The surface covered by the binder, a nanobody, comprised parts of two helices and their neighbouring loops on a glutaredoxin domain-containing protein from Verrucomicrobiota. Nothing here rests on binding measurements; every structure and outcome is a prediction.

The target sequence was: MNKPILYIKQGCPWCVEALAYFEQKQLQLNVVDVRTDPSKMNDLLEVSGQSKTPTLKNGDFVVADFDLEEFEEALSQNPIEAKKLGF

The starting nanobody, numbered sequentially along the chain and not by an antibody scheme, was: EVQLVESGGGVVQPGGSLRLSCAASGFTISGIFLYWYRQAAGIERELIASILANGGTIYVDSVKGRFTISRDNSENTMYLQMNSLRAEDTGLYYCATAMVLRGLKDTVWGQGTLVTVSS

This is the structural model for those sequences.
């Protein structure tokens, strides 16, 4: 199973919250910082159609520009995707 | 009104110590993420320390072992204890938190407190 990708920007407080949350949930992630690498920003744009972080991708499942409340709501509406992530 | 106010900055010799305070009003700091940033002249604001909702702490390498972030919920105040200060620590220090205000994600910043490390 490929690890989910979390797109972040270094120094973004919403990203700090997301990383802490996923660490607590013991979710193994590929973390990609788009602030310092334009090719990674292009990846984020291609995956999600927008440039804001944090954004999570797991296969075809994408949750863009989330806070933790928005992320948990996305999982509640997508229980198969929640199960794939181990939630 | 939601507000953060820093204090405790000043002039100190290299190797010295300072303790910064970040007093919050209009909201309660318990159980939320809080941050310290610093900004040297001509440089972007840099996140240097975080205290997590659960009390865990994260530091950038340049301050790890020298700076300690903490909070006192009874005083609604966050602190940054800065030891072994170096000239490169000179800058404006801001506290911050991320909030949803009126349905919008926002970062609340203090006005900053100046730290000058010079002989």
């Amino acid at each position: 199973m490929n690890k989910p990708i979390l797109y972040i920007k270094q120094g973004c407080p919403w990203c700090v919250e997301a990383l802490a949350y996923f660490e607590q949930k013991q979710l193994q992630l590929n973390v990609v910082d788009v602030r310092t690498d334009p090719s990674k920003m292009n990846d984020l744009l291609e995956v999600s159609g927008q440039s804001k972080t944090p954004t999570l991708k797991n296969g075809d499942f994408v949750v863009a520009d989330f806070d933790l409340e928005e992320f948990e709501e996305a999982l509640s509406q997508n229980p198969i995707e929640a199960k794939k992530l181990g939630f | 009104e939601v507000q953060l106010v820093e204090s405790g900055g000043g002039v100190v010799q290299p190797g010295g110590s300072l303790r910064l305070s970040c007093a919050a009003s209009g909201f309660t700091i318990s159980g939320i993420f809080l941050y310290w940033y610093r900004q040297a002249a001509g440089i972007e604001r840099e996140l240097i320390a975080s205290i997590l909702a659960n009390g865990g702490t994260i530091y950038v390498d340049s301050v790890k072992g020298r700076f300690t972030i903490s909070r006192d919920n009874s005083e609604n105040t966050m602190y940054l204890q800065m030891n072994s200060l170096r000239a490169e620590d000179t800058g404006l220090y801001y506290c911050a938190t991320a909030m949803v205000l009126r349905g919008l994600k926002d970062t609340v910043w203090g006005q900053g407190t100046l730290v000058t490390v010079s002989s």

In the starting model, the binder's CDR1 lay along a target helix, with Phe33 against Glu17 and Ala20, and Tyr35 against Pro13 and Val16. Tyr35 also formed a hydrogen bond to the Pro13 backbone. Leu52 of CDR2 met Ala20, and the framework residues Tyr37 and Leu47 met the target loop at Gly11. From CDR3, Ala98 rested on Pro13 and Trp14, while Lys105 lay across Trp14 and Asp67, hydrogen-bonded to the backbone of Asp65 and formed a salt bridge with Glu70.

The first trial, F33N, gave a far poorer predicted binder. The phenyl ring had covered target Glu17 and Ala20, and with asparagine the nanobody could not be placed reliably. A small polar amide was probably an inadequate substitute for that broad nonpolar surface.

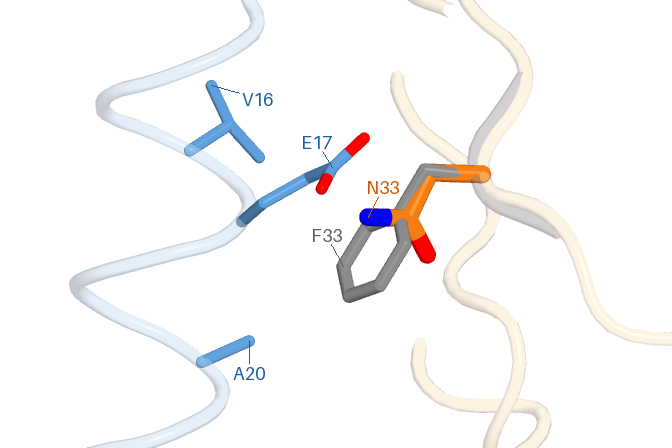
F33N laid onto the earlier design's pose, with the old side chain gray, the new one orange, and target Val16, Glu17 and Ala20 blue. Each close-up shows one of several predicted models, with close polar atoms joined by dashes; the text counts only contacts that most of the models share.

With Y35I, also in CDR1, the nanobody was a much poorer predicted binder than the start. No dependable complex emerged. Isoleucine is hydrophobic, but it has neither the ring that lay on target Pro13 and Val16 nor a hydroxyl to offer the Pro13 backbone.

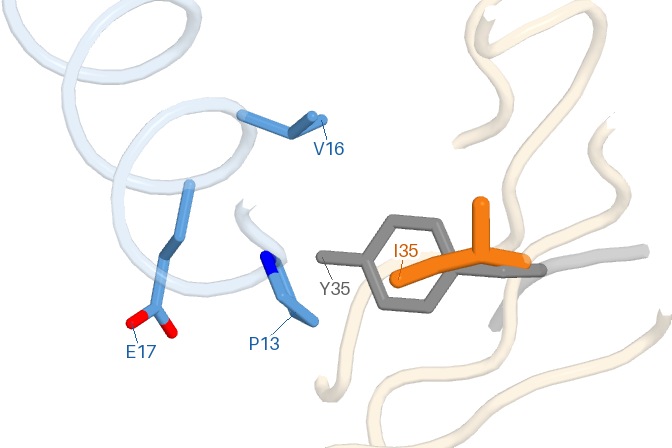
Y35I beside target Pro13, Val16 and Glu17.

The CDR3 change A98K produced a far poorer predicted binder. Alanine's methyl group had sat directly against target Pro13 and Trp14. The variant's position was uncertain, but a long, charged lysine plausibly found no room against those rings.

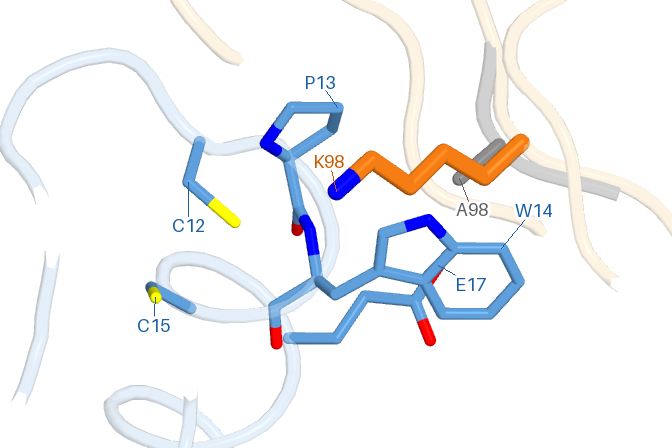
A98K laid onto the earlier pose, with target Cys12, Pro13, Trp14, Cys15 and Glu17.

At the next position, M99V made a poorer predicted binder. Met99 had only grazed target Trp14, and the variant had no well-defined placement, so the contacts did not explain the loss. A β-branched residue may have altered the shape of CDR3.

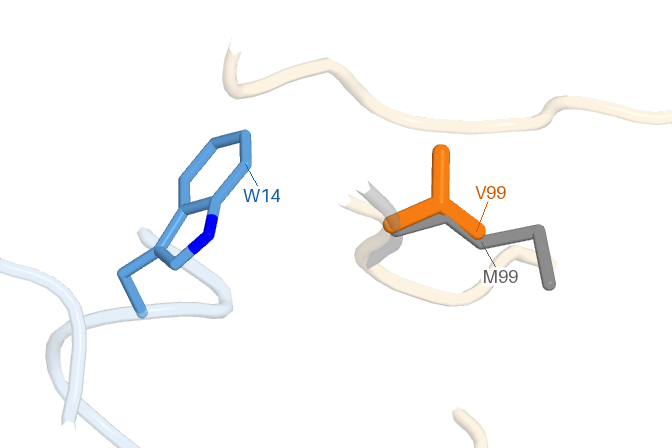
M99V near target Trp14.

Y35V was tried next and yielded a much poorer predicted binder, with no trustworthy bound arrangement. Valine is shorter even than isoleucine, and presumably could replace neither tyrosine's cover of target Pro13 and Val16 nor its hydrogen bond.

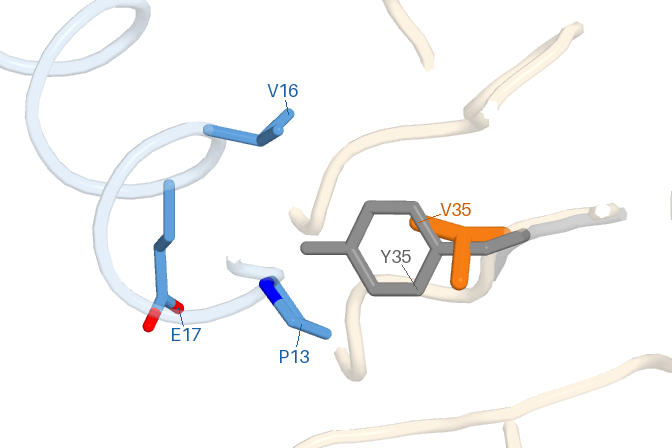
Y35V with target Pro13, Val16 and Glu17.

V100A, in CDR3, left the nanobody a far poorer predicted binder, and the start remained the best design so far. Val100 had made only glancing contact with target Trp14 and Asp67, yet the alanine variant could not be positioned with confidence. Such light contacts did not account for so large an effect.

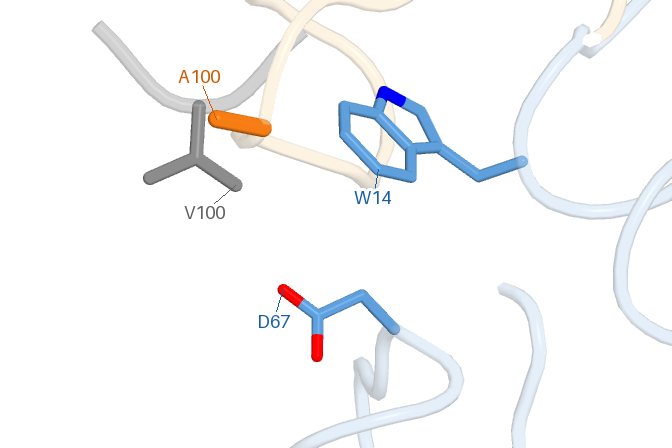
V100A laid onto the earlier pose, near target Trp14 and Asp67.

The CDR3 change T107V gave a better predicted binder and was carried forward. Threonine had just brushed target Pro13 and Trp14, whereas valine settled against Pro13. Exchanging a hydroxyl for a methyl preserves size and branching, so the gain probably came from presenting a nonpolar surface to a nonpolar patch.

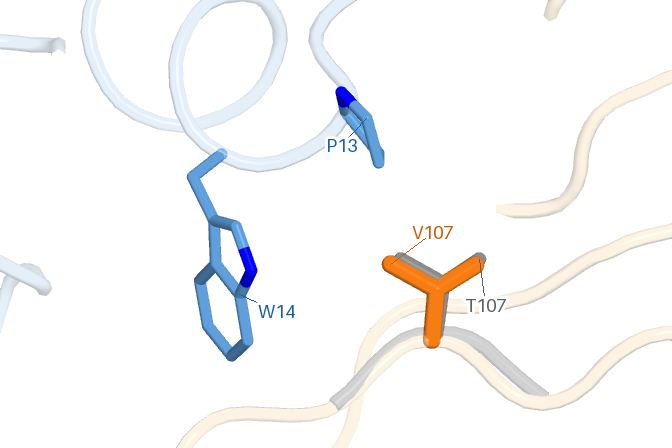
T107V beside target Pro13 and Trp14.

Applied to this new design, V107M resulted in a much poorer predicted binder. Valine's fit against target Pro13 gave way to an unreliable model of the complex. Methionine is also nonpolar but is longer and more flexible, which suggested that compact shape mattered here as well as hydrophobicity.

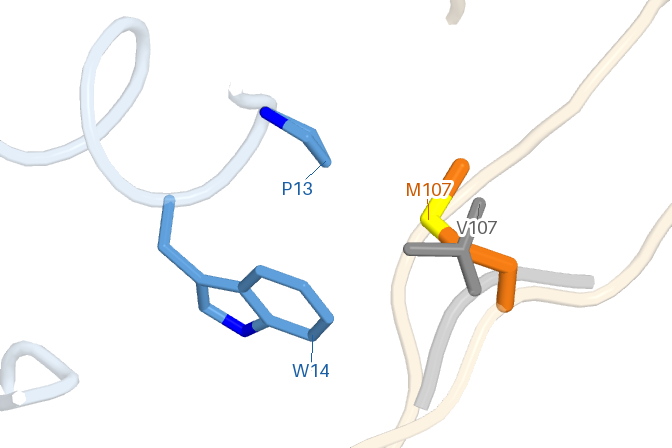
V107M with target Pro13 and Trp14.

With V100R, the nanobody became a better predicted binder. Where valine had scarcely reached target Trp14 and Asp67, arginine formed salt bridges with Asp67, Glu69 and Glu70. Its long chain and broad, positively charged guanidinium group suit a cluster of carboxylates, and this apparently outweighed the loss of the contact between binder Val107 and target Pro13. The best design so far now carried T107V and V100R.

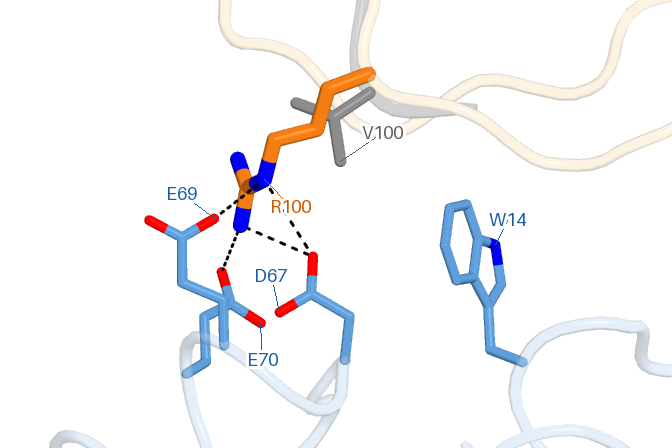
V100R among target Trp14, Asp67, Glu69 and Glu70.

R100Y then gave a far poorer predicted binder, for which no convincing placement was found. Tyrosine is large but neutral and cannot reproduce the salt bridges to target Asp67, Glu69 and Glu70. Arginine's advantage therefore seemed to depend on charge more than on bulk.

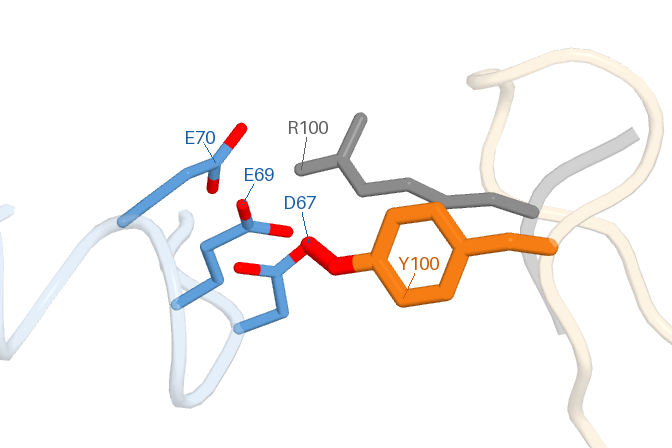
R100Y with target Asp67, Glu69 and Glu70.

Back in CDR1, Y35L made a much poorer predicted binder than the best design so far. Leucine still lay against target Pro13 and Val16, but the hydrogen bond to the Pro13 backbone was gone. Elsewhere, binder Leu47 moved from Gly11 to Val16, Lys105 gained contact with Asp65 and Val107 with Pro13, while Phe33 left Ala20 and Arg100 lost its salt bridge to Glu69. These shifts suggested that tyrosine helped to hold the whole interface in register.

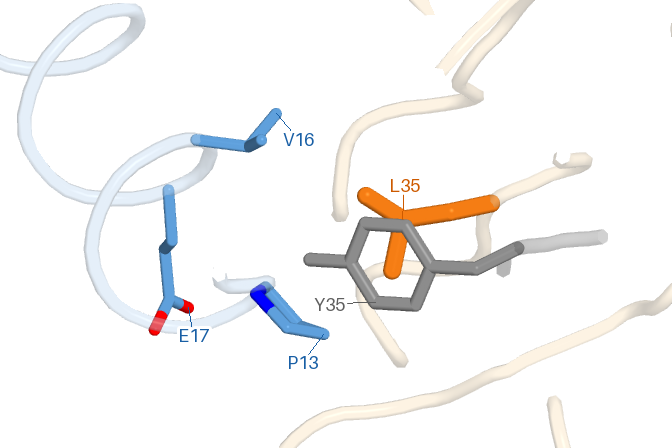
Y35L beside target Pro13, Val16 and Glu17.

When Y35V was repeated in the presence of Arg100 and Val107, the result was again a far poorer predicted binder. As before, the bound position was uncertain. The changes in CDR3 evidently did not compensate for removing tyrosine's ring and hydrogen bond from target Pro13.

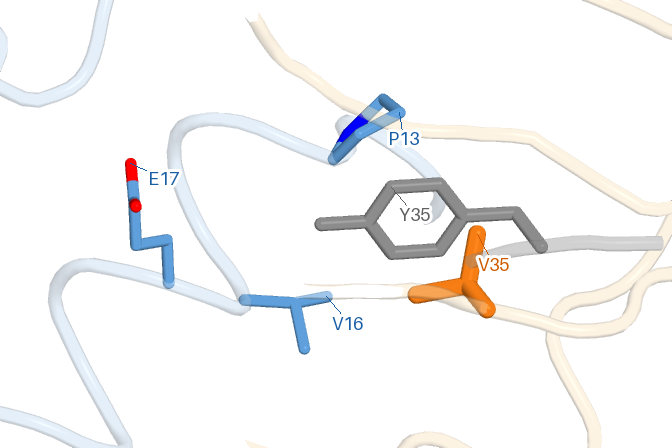
Y35V near target Pro13, Val16 and Glu17.

D106E, which lengthened an acidic CDR3 side chain by one methylene group, produced a better predicted binder and was retained alongside V100R and T107V. Aspartate and glutamate both only skimmed target Trp14, so the contacts at this position offered no explanation. An effect on the conformation of the loop was possible.

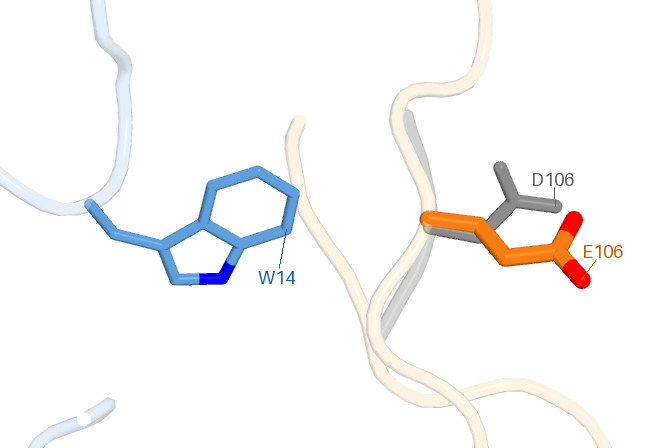
D106E near target Trp14.

On the design carrying Glu106, Y35L was once more a much poorer predicted binder. Leucine kept the contacts with target Pro13 and Val16 without the hydrogen bond. Binder Leu47 again traded Gly11 for Val16 and Phe33 lost Ala20, while Leu52 came against Ala20 and Val107 against Pro13. Nonpolar contact alone seemed unable to stand in for the aromatic ring and its hydroxyl.

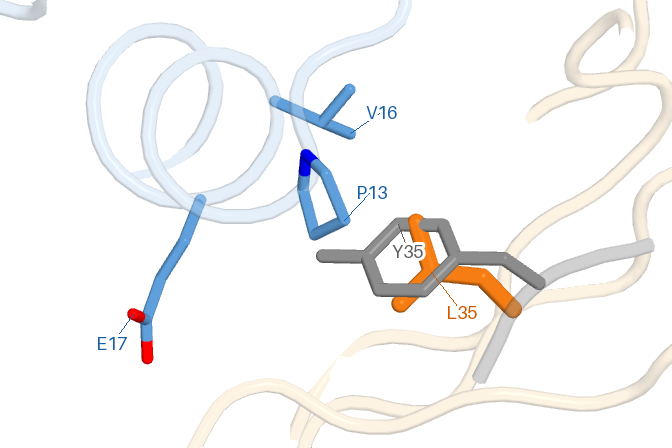
Y35L with target Pro13, Val16 and Glu17.

E106Y led to a far poorer predicted binder. Tyrosine came only marginally into contact with target Trp14, as glutamate had, and binder Arg100 even gained packing against Asp67 and Glu69. The contacts left the decline unexplained, although the loop may have tolerated a flexible acid more readily than a bulky ring.

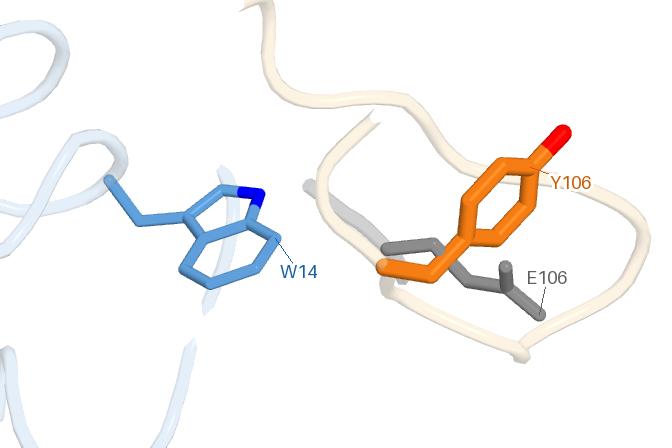
E106Y beside target Trp14.

The CDR1 change F33L made the nanobody a much poorer predicted binder. In the best design so far, Phe33 spanned target Val16, Glu17 and Ala20, whereas leucine reached only Val16 and Glu17. Binder Leu52 took up contact with Ala20, and Val107 lost the contact it had by then made with target Trp14. Together with F33N, this implied that the position needed the breadth of a ring to cover successive turns of the helix.

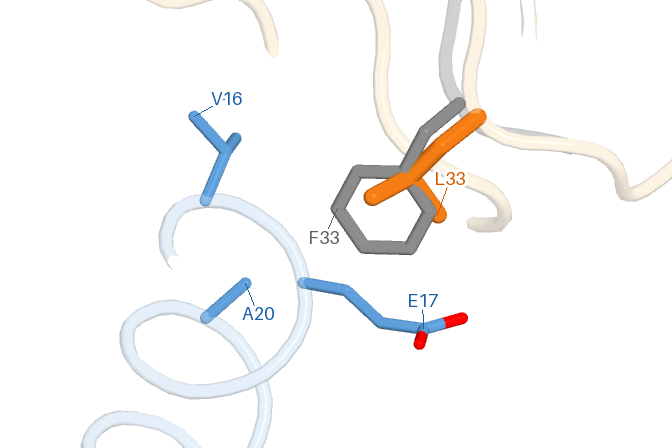
F33L against target Val16, Glu17 and Ala20.

After I58L in CDR2, the nanobody was neither a clearly better nor a clearly poorer predicted binder, and Ile58 was kept. Both isomers lay at the fringe of the interface, in faint contact with target Val16, where moving a methyl branch probably mattered little.

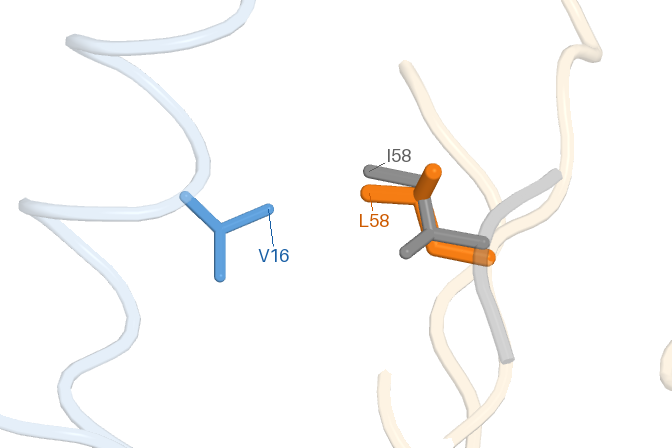
I58L near target Val16.

R100E reversed a charge in CDR3 and gave a far poorer predicted binder. The salt bridges to target Asp67, Glu69 and Glu70 disappeared, and the new carboxylate lay close to Glu69, where repulsion would be expected. A new hydrogen bond from binder Tyr35 to target Glu17 did not make up the difference.

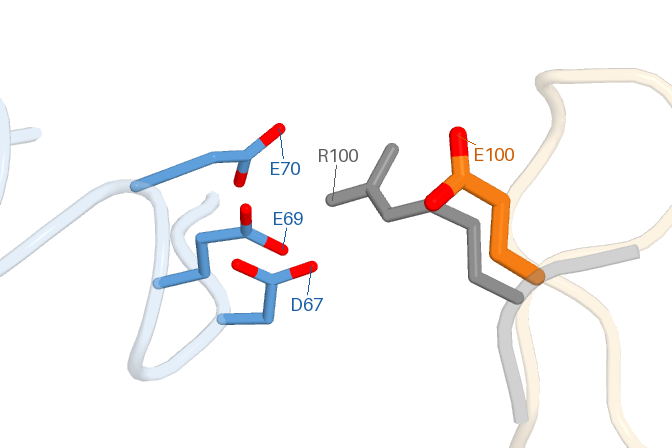
R100E with target Asp67, Glu69 and Glu70.

The best design overall combined V100R, D106E and T107V, all in CDR3. It was a far better predicted binder than the start, and its interface was modelled with confidence.

Its sequence was: EVQLVESGGGVVQPGGSLRLSCAASGFTISGIFLYWYRQAAGIERELIASILANGGTIYVDSVKGRFTISRDNSENTMYLQMNSLRAEDTGLYYCATAMRLRGLKEVVWGQGTLVTVSS

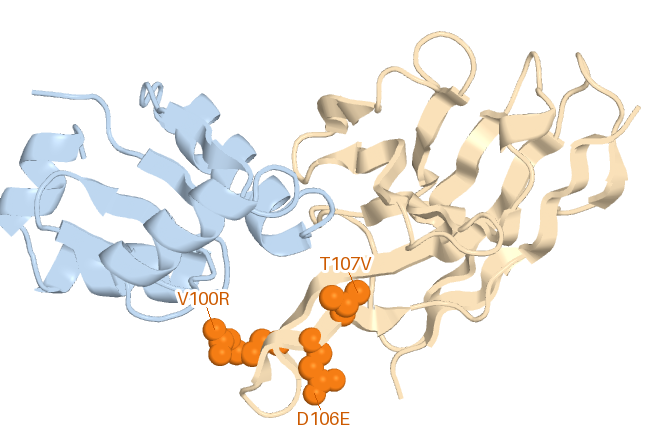
The whole final complex, with the target pale blue, the binder pale orange, and the side chains changed by V100R, D106E and T107V as orange spheres.

Taken together, the predictions favored a binder that matched two kinds of chemistry on this target. The helical surface from Pro13 to Ala20 called for aromatic side chains from CDR1: Phe33 to span Val16, Glu17 and Ala20, and Tyr35 to combine packing with a hydrogen bond to the Pro13 backbone. Beside target Pro13 and Trp14, compact nonpolar residues were preferred, namely binder Ala98 and Val107. The acidic patch of Asp67, Glu69 and Glu70 called for a long, positively charged side chain, supplied by Arg100. In the final model, binder Lys105 also formed salt bridges with Asp65 and Glu70, and Tyr37 and Leu47 held Gly11, although these positions were never varied.

The predictions disfavored smaller, non-aromatic residues at binder positions 33 and 35, long side chains at 98 and 107, and neutral or acidic residues in place of Arg100. They also favored keeping Met99 and Glu106, so light contact with the target was no assurance that a CDR3 residue could be freely exchanged.